Our target is the GrdX protein from Eubacteriales.

Target sequence: MFDLNKCILVTNNGRAASQYESSFGEIYLLTTYEEVLIKTRDLIYSHHKLLTHPQASSLKPNQTPYRSILLYSEGNRDNMDDIQLIEEAIGAFEKWSAVKRLPKYDEKILYDYQTIDLSMIENVIPKL

Starting nanobody, numbered sequentially along the chain: EVQLVESGGGLVQAGGSLRLSCVASGITSKGRFMAWYRQPPGNERDWVATIFREQTLYADSVKGRFTVSRDNAKNTLYLQMNSLEPEDTATYYCWDYKSDIWGQGTLVTVSS

Predicted complex (target, then binder):
């Protein structure tokens, strides 16, 4: 069972940051999807453990502007699987960003993408 | 009821400085996702700076010149504006993300 005070949220989704403002040990609120991936990589290299997959199985990195990732501050030294996952996510982001840029969405559509991203976090928390 | 009251606006010459204040009531501002926005005359409201827990974020146009901070004992959010330019002329608003409440705004005019 994970200690929520040792959980770390890395997100560019303001709704996720606000909803969990009094939860988790740390919350990193960033601006871009890419920044979320890079910060997650830095944490993994600092021996944090992924609690969530850095890629959505149904959405490519160029299909949503938002990403939220949960980590645990007490990983182990052998974290090669997590390193592979985050490097693959960054590679996928770079590949798909070169193919198609996201359109400029209005507020209603952005809100819906924030909801989808937040639901992924909500689905994970009860399993911790 | 959440209320936000901005103050500290005024007329300043280019290169000058001002500090804006936003006093919050009806909430405890500590740790909350709050922001400063500005609305230049005849234009849309633009994001300026965000504070969330101990993090601060800035629009590129103000980075290095503006600093957002919070005094939890006074339940007050600040915007320190240095090296002001005429393009910074706007009404500045304090905003609380969770309640979606805005202050009434404080006018900053930067003269050349």
């Amino acid at each position: 069972m994970f200690d929520l005070n040792k959980c770390i949220l890395v997100t560019n989704n303001g709704r996720a940051a606000s909803q969990y403002e009094s939860s988790f040990g740390e919350i990193y609120l960033l601006t871009t999807y890419e920044e979320v991936l890079i910060k997650t990589r830095d944490l993994i290299y600092s021996h944090h453990k992924l609690l969530t997959h850095p890629q959505a199985s149904s959405l490519k990195p160029n299909q949503t502007p938002y990403r939220s990732i949960l980590l645990y501050s007490e990983g182990n030294r052998d974290n090669m699987d997590d390193i592979q996952l985050i490097e693959e996510a960054i590679g996928a982001f770079e590949k798909w960003s070169a193919v198609k840029r996201l359109p400029k969405y209005d507020e209603k559509i952005l809100y819906d993408y924030q909801t989808i991203d937040l639901s992924m976090i909500e689905n994970v928390i009860p399993k911790l | 009821e959440v209320q936000l009251v901005e103050s500290g606006g005024g007329l300043v010459q280019a290169g000058g400085s001002l500090r804006l204040s936003c006093v919050a009531s009806g909430i405890t501002s500590k740790g909350r996702f709050m922001a400063w926005y500005r609305q230049p005359p005849g234009n849309e409201r633009d994001w300026v700076a965000t504070i969330f827990r101990e993090q601060t974020l800035y629009a590129d146009s103000v980075k290095g010149r503006f600093t957002v901070s919070r005094d939890n004992a006074k339940n007050t959010l600040y915007l320190q504006m240095n090296s002001l330019e005429p393009e910074d002329t706007a009404t500045y608003y304090c905003w609380d993300y969770k309640s979606d409440i805005w202050g009434q705004g404080t006018l900053v005019t930067v003269s050349s």

Every structure and every effect on binding here is a prediction, made by evaluating computer-modelled interfaces rather than by measuring them.

We begin with tryptophan in place of Phe52 and leucine in place of Arg53, both in the nanobody's CDR2, plus leucine in place of Tyr97 in CDR3. This candidate ranks lower than the starting design, and its position on the target is uncertain. Originally, Phe52 rests against the target's Ala17, Glu21, Ile27 and Leu29. Arg53 hydrogen-bonds to the target's Phe24 backbone, and Tyr97 to its Arg15 backbone. Leucine side chains can make neither bond, although we cannot single out one substitution.

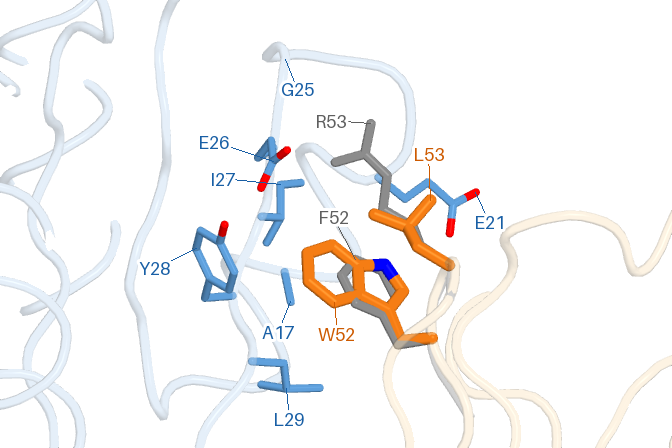
Tryptophan in place of Phe52 and leucine in place of Arg53, overlaid on the earlier pose near target Ala17, Glu21, Ile27 and Leu29, with old side chains gray, new ones orange and target residues blue. Throughout, dashed lines are the polar contacts of just the one model drawn; some don't hold up in repeat predictions, and the text doesn't count them.

Now take leucine in place of Phe33 in CDR1, methionine in place of Gln55 in CDR2, and asparagine in place of Tyr97. The result is expected to be a weaker binder, with no reliable placement. Phe33 normally touches the target's Gly14 and Leu29, Gln55 hydrogen-bonds to that leucine's backbone, and Tyr97 covers helical Gly14, Arg15 and Ser18. Losing the rings and glutamine's amide together may remove too much support.

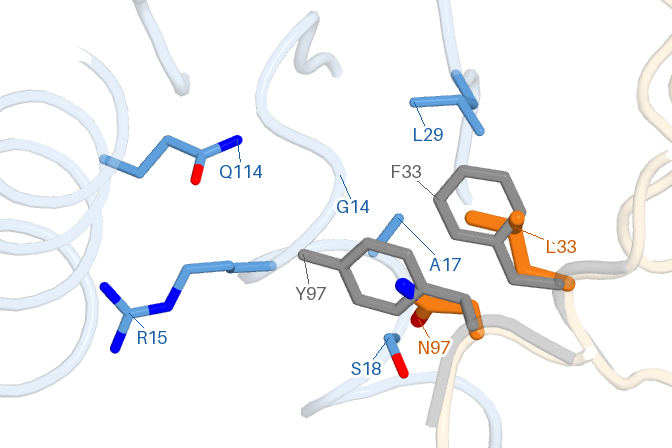
Asparagine in place of Tyr97 and leucine in place of Phe33, overlaid on the earlier pose near target Gly14, Arg15, Ser18 and Leu29.

Next come tyrosine in place of Phe52, glutamate in place of Arg53, and phenylalanine in place of Tyr97. Together they are expected to reduce affinity, and the docking is unresolved. The aromatic rings survive, but glutamate reverses a charge and cannot donate arginine's hydrogen bond to a backbone carbonyl, which may contribute.

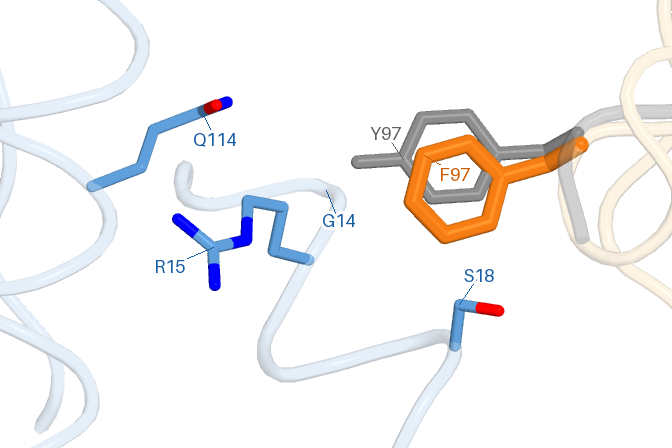
Phenylalanine in place of Tyr97, overlaid on the earlier pose beside target Gly14, Arg15 and Ser18.

What about just lysine in place of Arg53? It ranks lower, without a dependable binding position. The positive charge remains, so charge alone seems insufficient in this setting. Arginine's broad, flat tip may be better at reaching the target's Phe24 backbone while the side chain leans on Ile27.

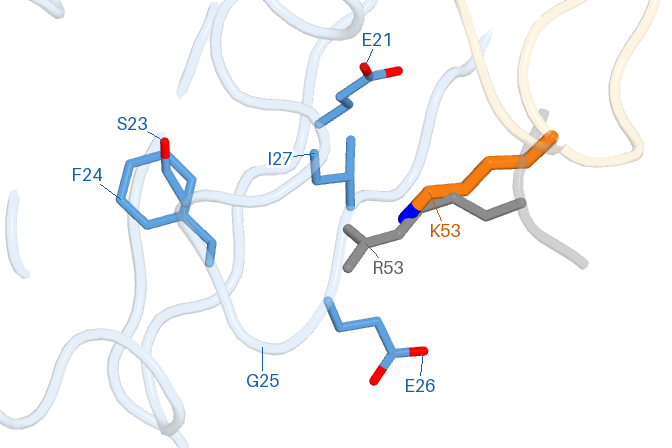
Lysine in place of Arg53, with target Glu21, Phe24 and Ile27.

With asparagine in place of Gln55, we expect a weaker binder, and its orientation is unclear. Glutamine both touches the target's Leu29 and bonds to its backbone. Asparagine has the same amide on a shorter arm, so it may not reach that strand.

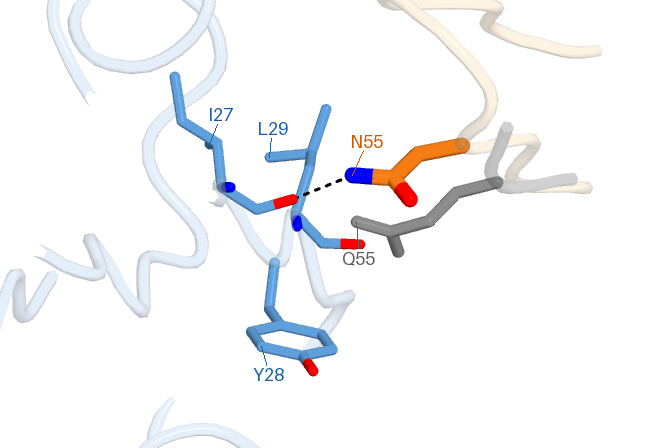
Asparagine in place of Gln55, beside target Ile27, Tyr28 and Leu29.

Consider asparagine in place of Gly31 in CDR1, isoleucine in place of Arg53, and phenylalanine in place of Tyr97. The candidate ranks lower and cannot be placed with confidence. Gly31 only grazes the target's Glu21, so it has little contact to lose. The other substitutions remove arginine's hydrogen-bond donors and tyrosine's hydroxyl, either of which could matter.

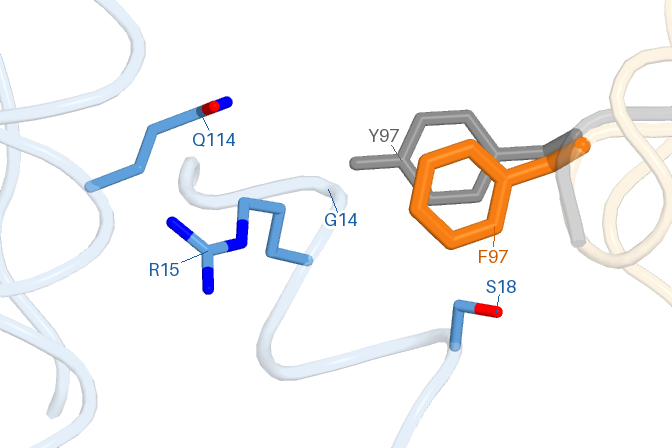
Phenylalanine in place of Tyr97, overlaid on the earlier pose near target Gly14, Arg15 and Ser18.

Here we have serine in place of Gly31 and phenylalanine in place of Arg32, both in CDR1, with valine in place of Leu57 in CDR2. Affinity is expected to fall, and no clear arrangement emerges. Gly31 and Arg32 merely brush the target's Glu21, whereas Leu57 sits against its Leu29. Shortening that hydrophobic side chain, or removing a positive charge near the glutamate, might be responsible.

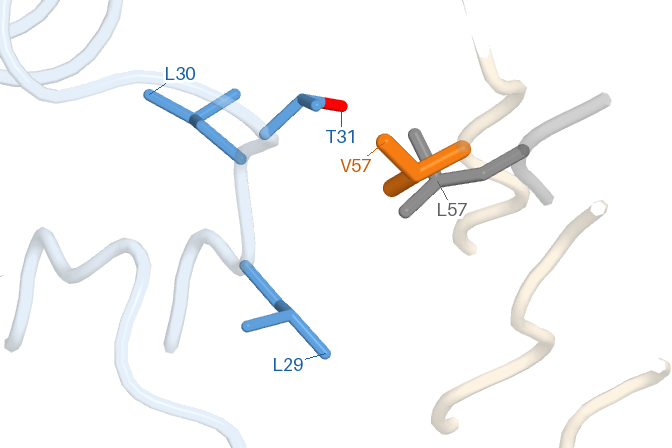
Valine in place of Leu57, near target Leu29, Leu30 and Thr31.

Now we put asparagine in place of Gly31 by itself. This is expected to be a stronger binder, and it becomes the best design so far. Where glycine has no side chain to offer, asparagine lies against the target's Glu21 and hydrogen-bonds to its backbone and to Ser22. The nanobody's Ser29 also gains a bond to Glu21. An amide, able to both donate and accept hydrogen bonds, appears to suit this polar loop. We carry Asn31 forward.

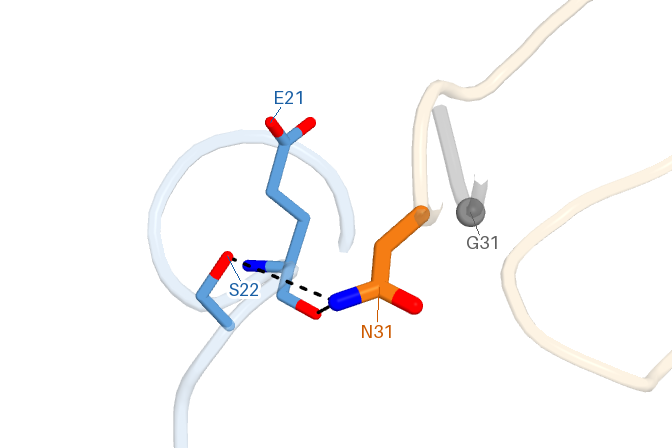
Asparagine in place of Gly31, with target Glu21 and Ser22.

On that design, we try serine in place of Asn31, isoleucine in place of Arg53, and serine in place of Tyr97. The candidate ranks far lower, and its placement is doubtful. In the best design so far, Arg53 bonds to the target backbone at Glu21, Ser23, Phe24 and Gly25. Isoleucine's side chain cannot do that, and the small serines probably fall short of the contacts that Asn31 and Tyr97 make.

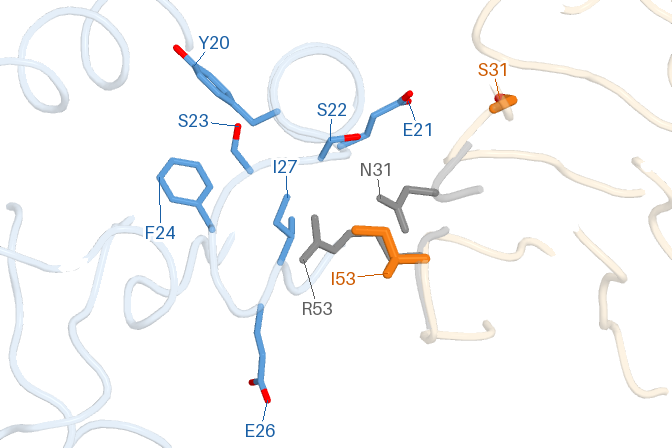
Isoleucine in place of Arg53 and serine in place of Asn31, overlaid on the earlier pose near target Glu21, Ser22, Phe24 and Ile27.

Glutamate in place of Tyr97, as the only substitution, is expected to reduce affinity sharply. We might imagine the negative charge suiting the target's Arg15, but no trustworthy complex appears. In this setting, tyrosine's broad contact with the helix and its bond to the Arg15 backbone seem more useful.

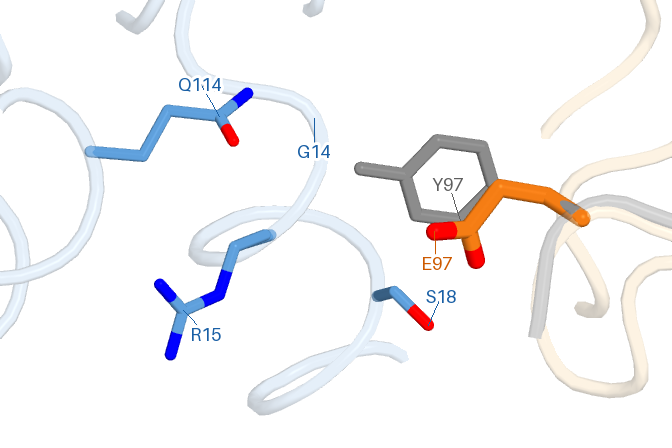
Glutamate in place of Tyr97, overlaid on the earlier pose beside target Gly14, Arg15 and Ser18.

We return to lysine in place of Arg53, now with Asn31 present. This is expected to be a much weaker binder, with its position unsettled. Arginine spreads hydrogen bonds along the target backbone between Glu21 and Gly25, and lysine's compact amino group probably cannot reproduce that network.

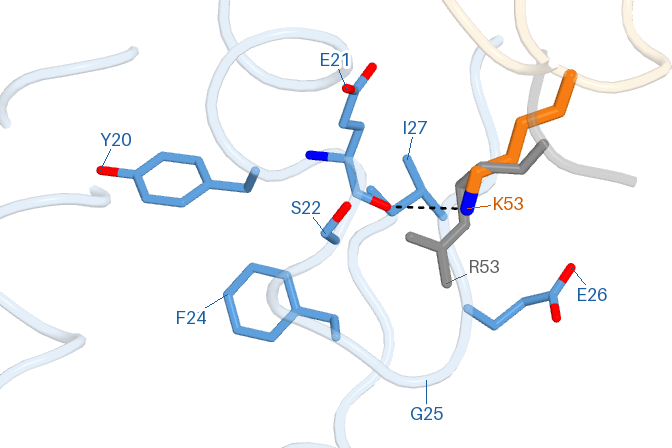
Lysine in place of Arg53, near target Glu21, Phe24, Gly25 and Ile27.

Putting tryptophan in place of Phe33 gives a candidate that ranks lower. The larger ring still touches the target's Gly14 but loses Leu29. Elsewhere, the nanobody's Ser29 loses its bond to Glu21, Asn31 its bond to the Glu21 backbone, and Tyr97 its bond to the Arg15 backbone. The extra bulk may nudge the nanobody out of alignment.

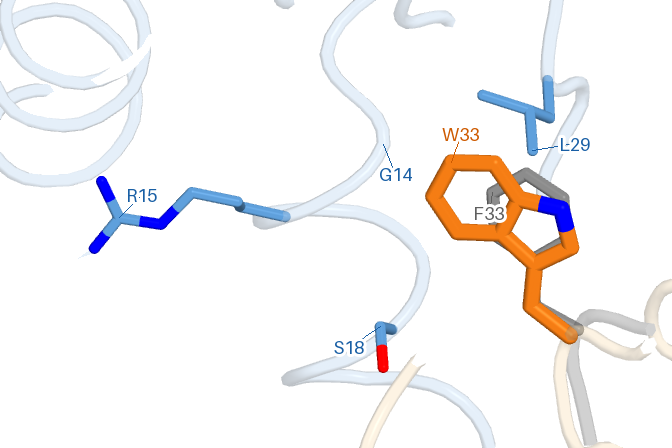
Tryptophan in place of Phe33, with target Gly14, Arg15, Ser18 and Leu29.

With leucine in place of Phe33, the ranking is about the same, so we keep phenylalanine. Leucine retains the target's Leu29 but loses Gly14. The bonds from the nanobody's Ser29 and Asn31 to Glu21 disappear here too, though Tyr97 keeps its bond. The contacts do not explain why these losses cost so little, but a ring at position 33 appears dispensable.

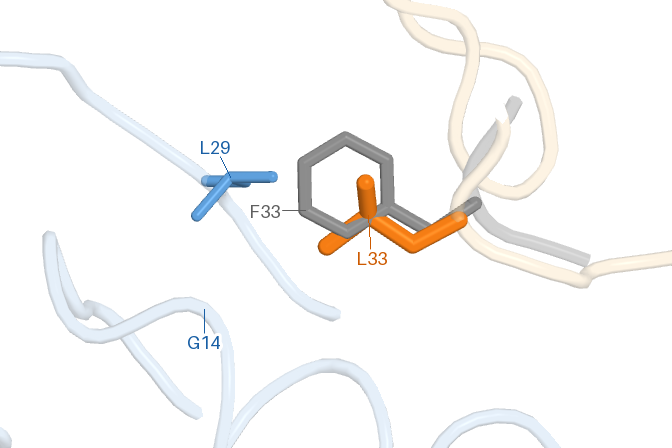
Leucine in place of Phe33, between target Gly14 and Leu29.

Next we combine isoleucine in place of Ser29 in CDR1, lysine in place of Arg53, and glutamate in place of Tyr97. Affinity is expected to drop steeply, and the binding geometry is uncertain. Isoleucine lacks the hydroxyl for serine's bond to the target's Glu21, and the other substitutions each ranked far lower alone, so any of them could contribute.

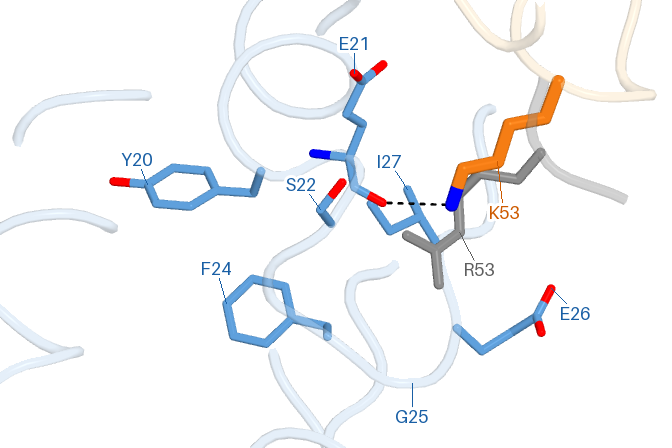
Lysine in place of Arg53, among target Glu21, Ser22, Phe24 and Ile27.

Now we combine leucine in place of Phe33, lysine in place of Arg53, and glutamate in place of Tyr97. This candidate is expected to be a much stronger binder, and we carry all of these substitutions forward in the best design so far. Leu33 touches the target's Gly14 but leaves Leu29. Lys53 gives up arginine's wider network and settles against Glu21, bonding to its backbone. Glu97 lies against Arg15 and hydrogen-bonds to Ser18. Both charged residues now neighbor opposite charges, though neither forms a modelled salt bridge.

The rest of the interface adjusts too. The nanobody's framework Trp47 meets the target's Thr31, Leu57 adds Leu30, and Gln55 trades its close fit against Leu29 for a bond to the Ile27 backbone. The nanobody's Ser29 and Asn31 lose their bonds to Glu21. None of these substitutions helped alone, so the gain seems cooperative. Perhaps slimmer side chains together let the nanobody reseat itself along the strand.

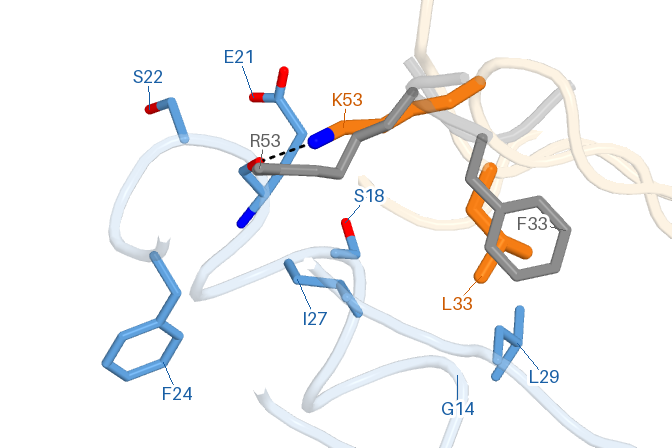
Lysine in place of Arg53 and leucine in place of Phe33, with target Gly14, Glu21, Ile27 and Leu29.

From there, we try leucine in place of Asn31, isoleucine in place of Leu57, and histidine in place of Lys98 in CDR3. The candidate ranks far lower. Asn31 and Lys98, by now only skimming the target's Glu21 and Ser18 respectively, give way to residues with no lasting contact, while Ile57 keeps Leu29 and Leu30. The nanobody's Arg32 gains a salt bridge to Glu21 and Leu33 reaches Ser18, but Glu97 loses its contact with Arg15. That loss may matter, though the contacts do not fully explain so large a drop.

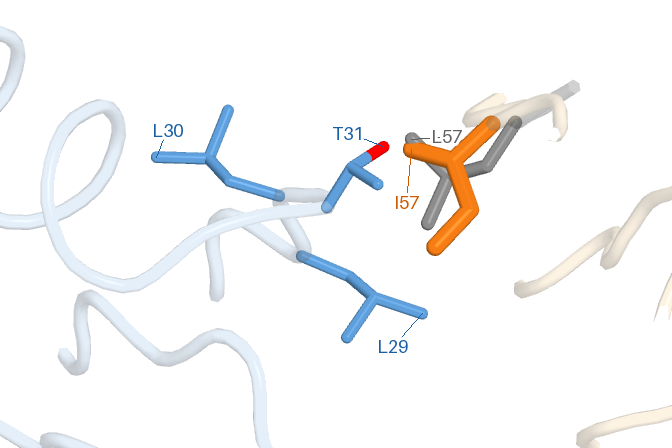
Isoleucine in place of Leu57, beside target Leu29, Leu30 and Thr31.

The best design overall therefore carries Asn31, Leu33, Lys53 and Glu97. It ranks far higher than the starting nanobody, and its predicted interface is moderately confident.

Final sequence: EVQLVESGGGLVQAGGSLRLSCVASGITSKNRLMAWYRQPPGNERDWVATIFKEQTLYADSVKGRFTVSRDNAKNTLYLQMNSLEPEDTATYYCWDEKSDIWGQGTLVTVSS

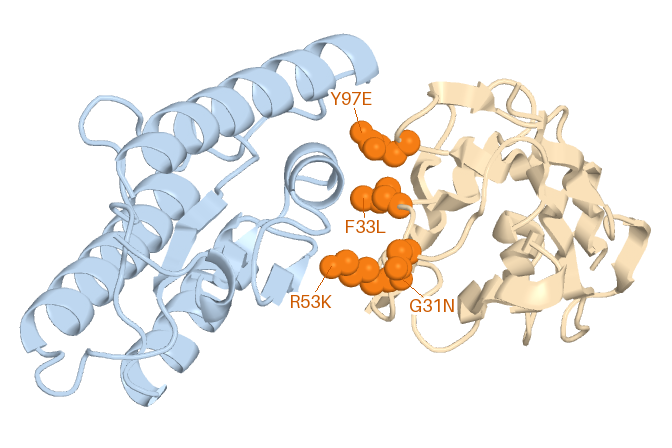
The whole final complex, with the target pale blue, the nanobody pale orange and side chains that differ from the start as orange spheres.

So what does GrdX want from a binder? The predictions favor hydrophobic contact along its strand and the adjoining loop, with the nanobody's Phe52 against Ile27 and Leu29, Leu57 against Leu29 and Leu30, and Trp47 against Thr31. They favor glutamine's reach at position 55 for bonding to the strand's backbone. Around the target's Glu21 they favor polar side chains, with a positive hydrogen-bond donor at 53 and asparagine at 31, although the asparagine's contact fades in the final model. At the edge, framework Asp46 forms a salt bridge with the target's Lys104.

At the helix, they favor a moderately sized hydrophobic residue at 33, with position 97 contacting the target's Arg15 and Ser18. These choices are coupled: Arg53 and Tyr97 work with either phenylalanine or leucine at 33, while Lys53 and Glu97 are favored only together and alongside Leu33. The predictions argue against introducing either of that pair alone, enlarging position 33 to tryptophan, or shortening Gln55. Candidates without a positive charge at 53 also all rank lower, though each carries other substitutions too.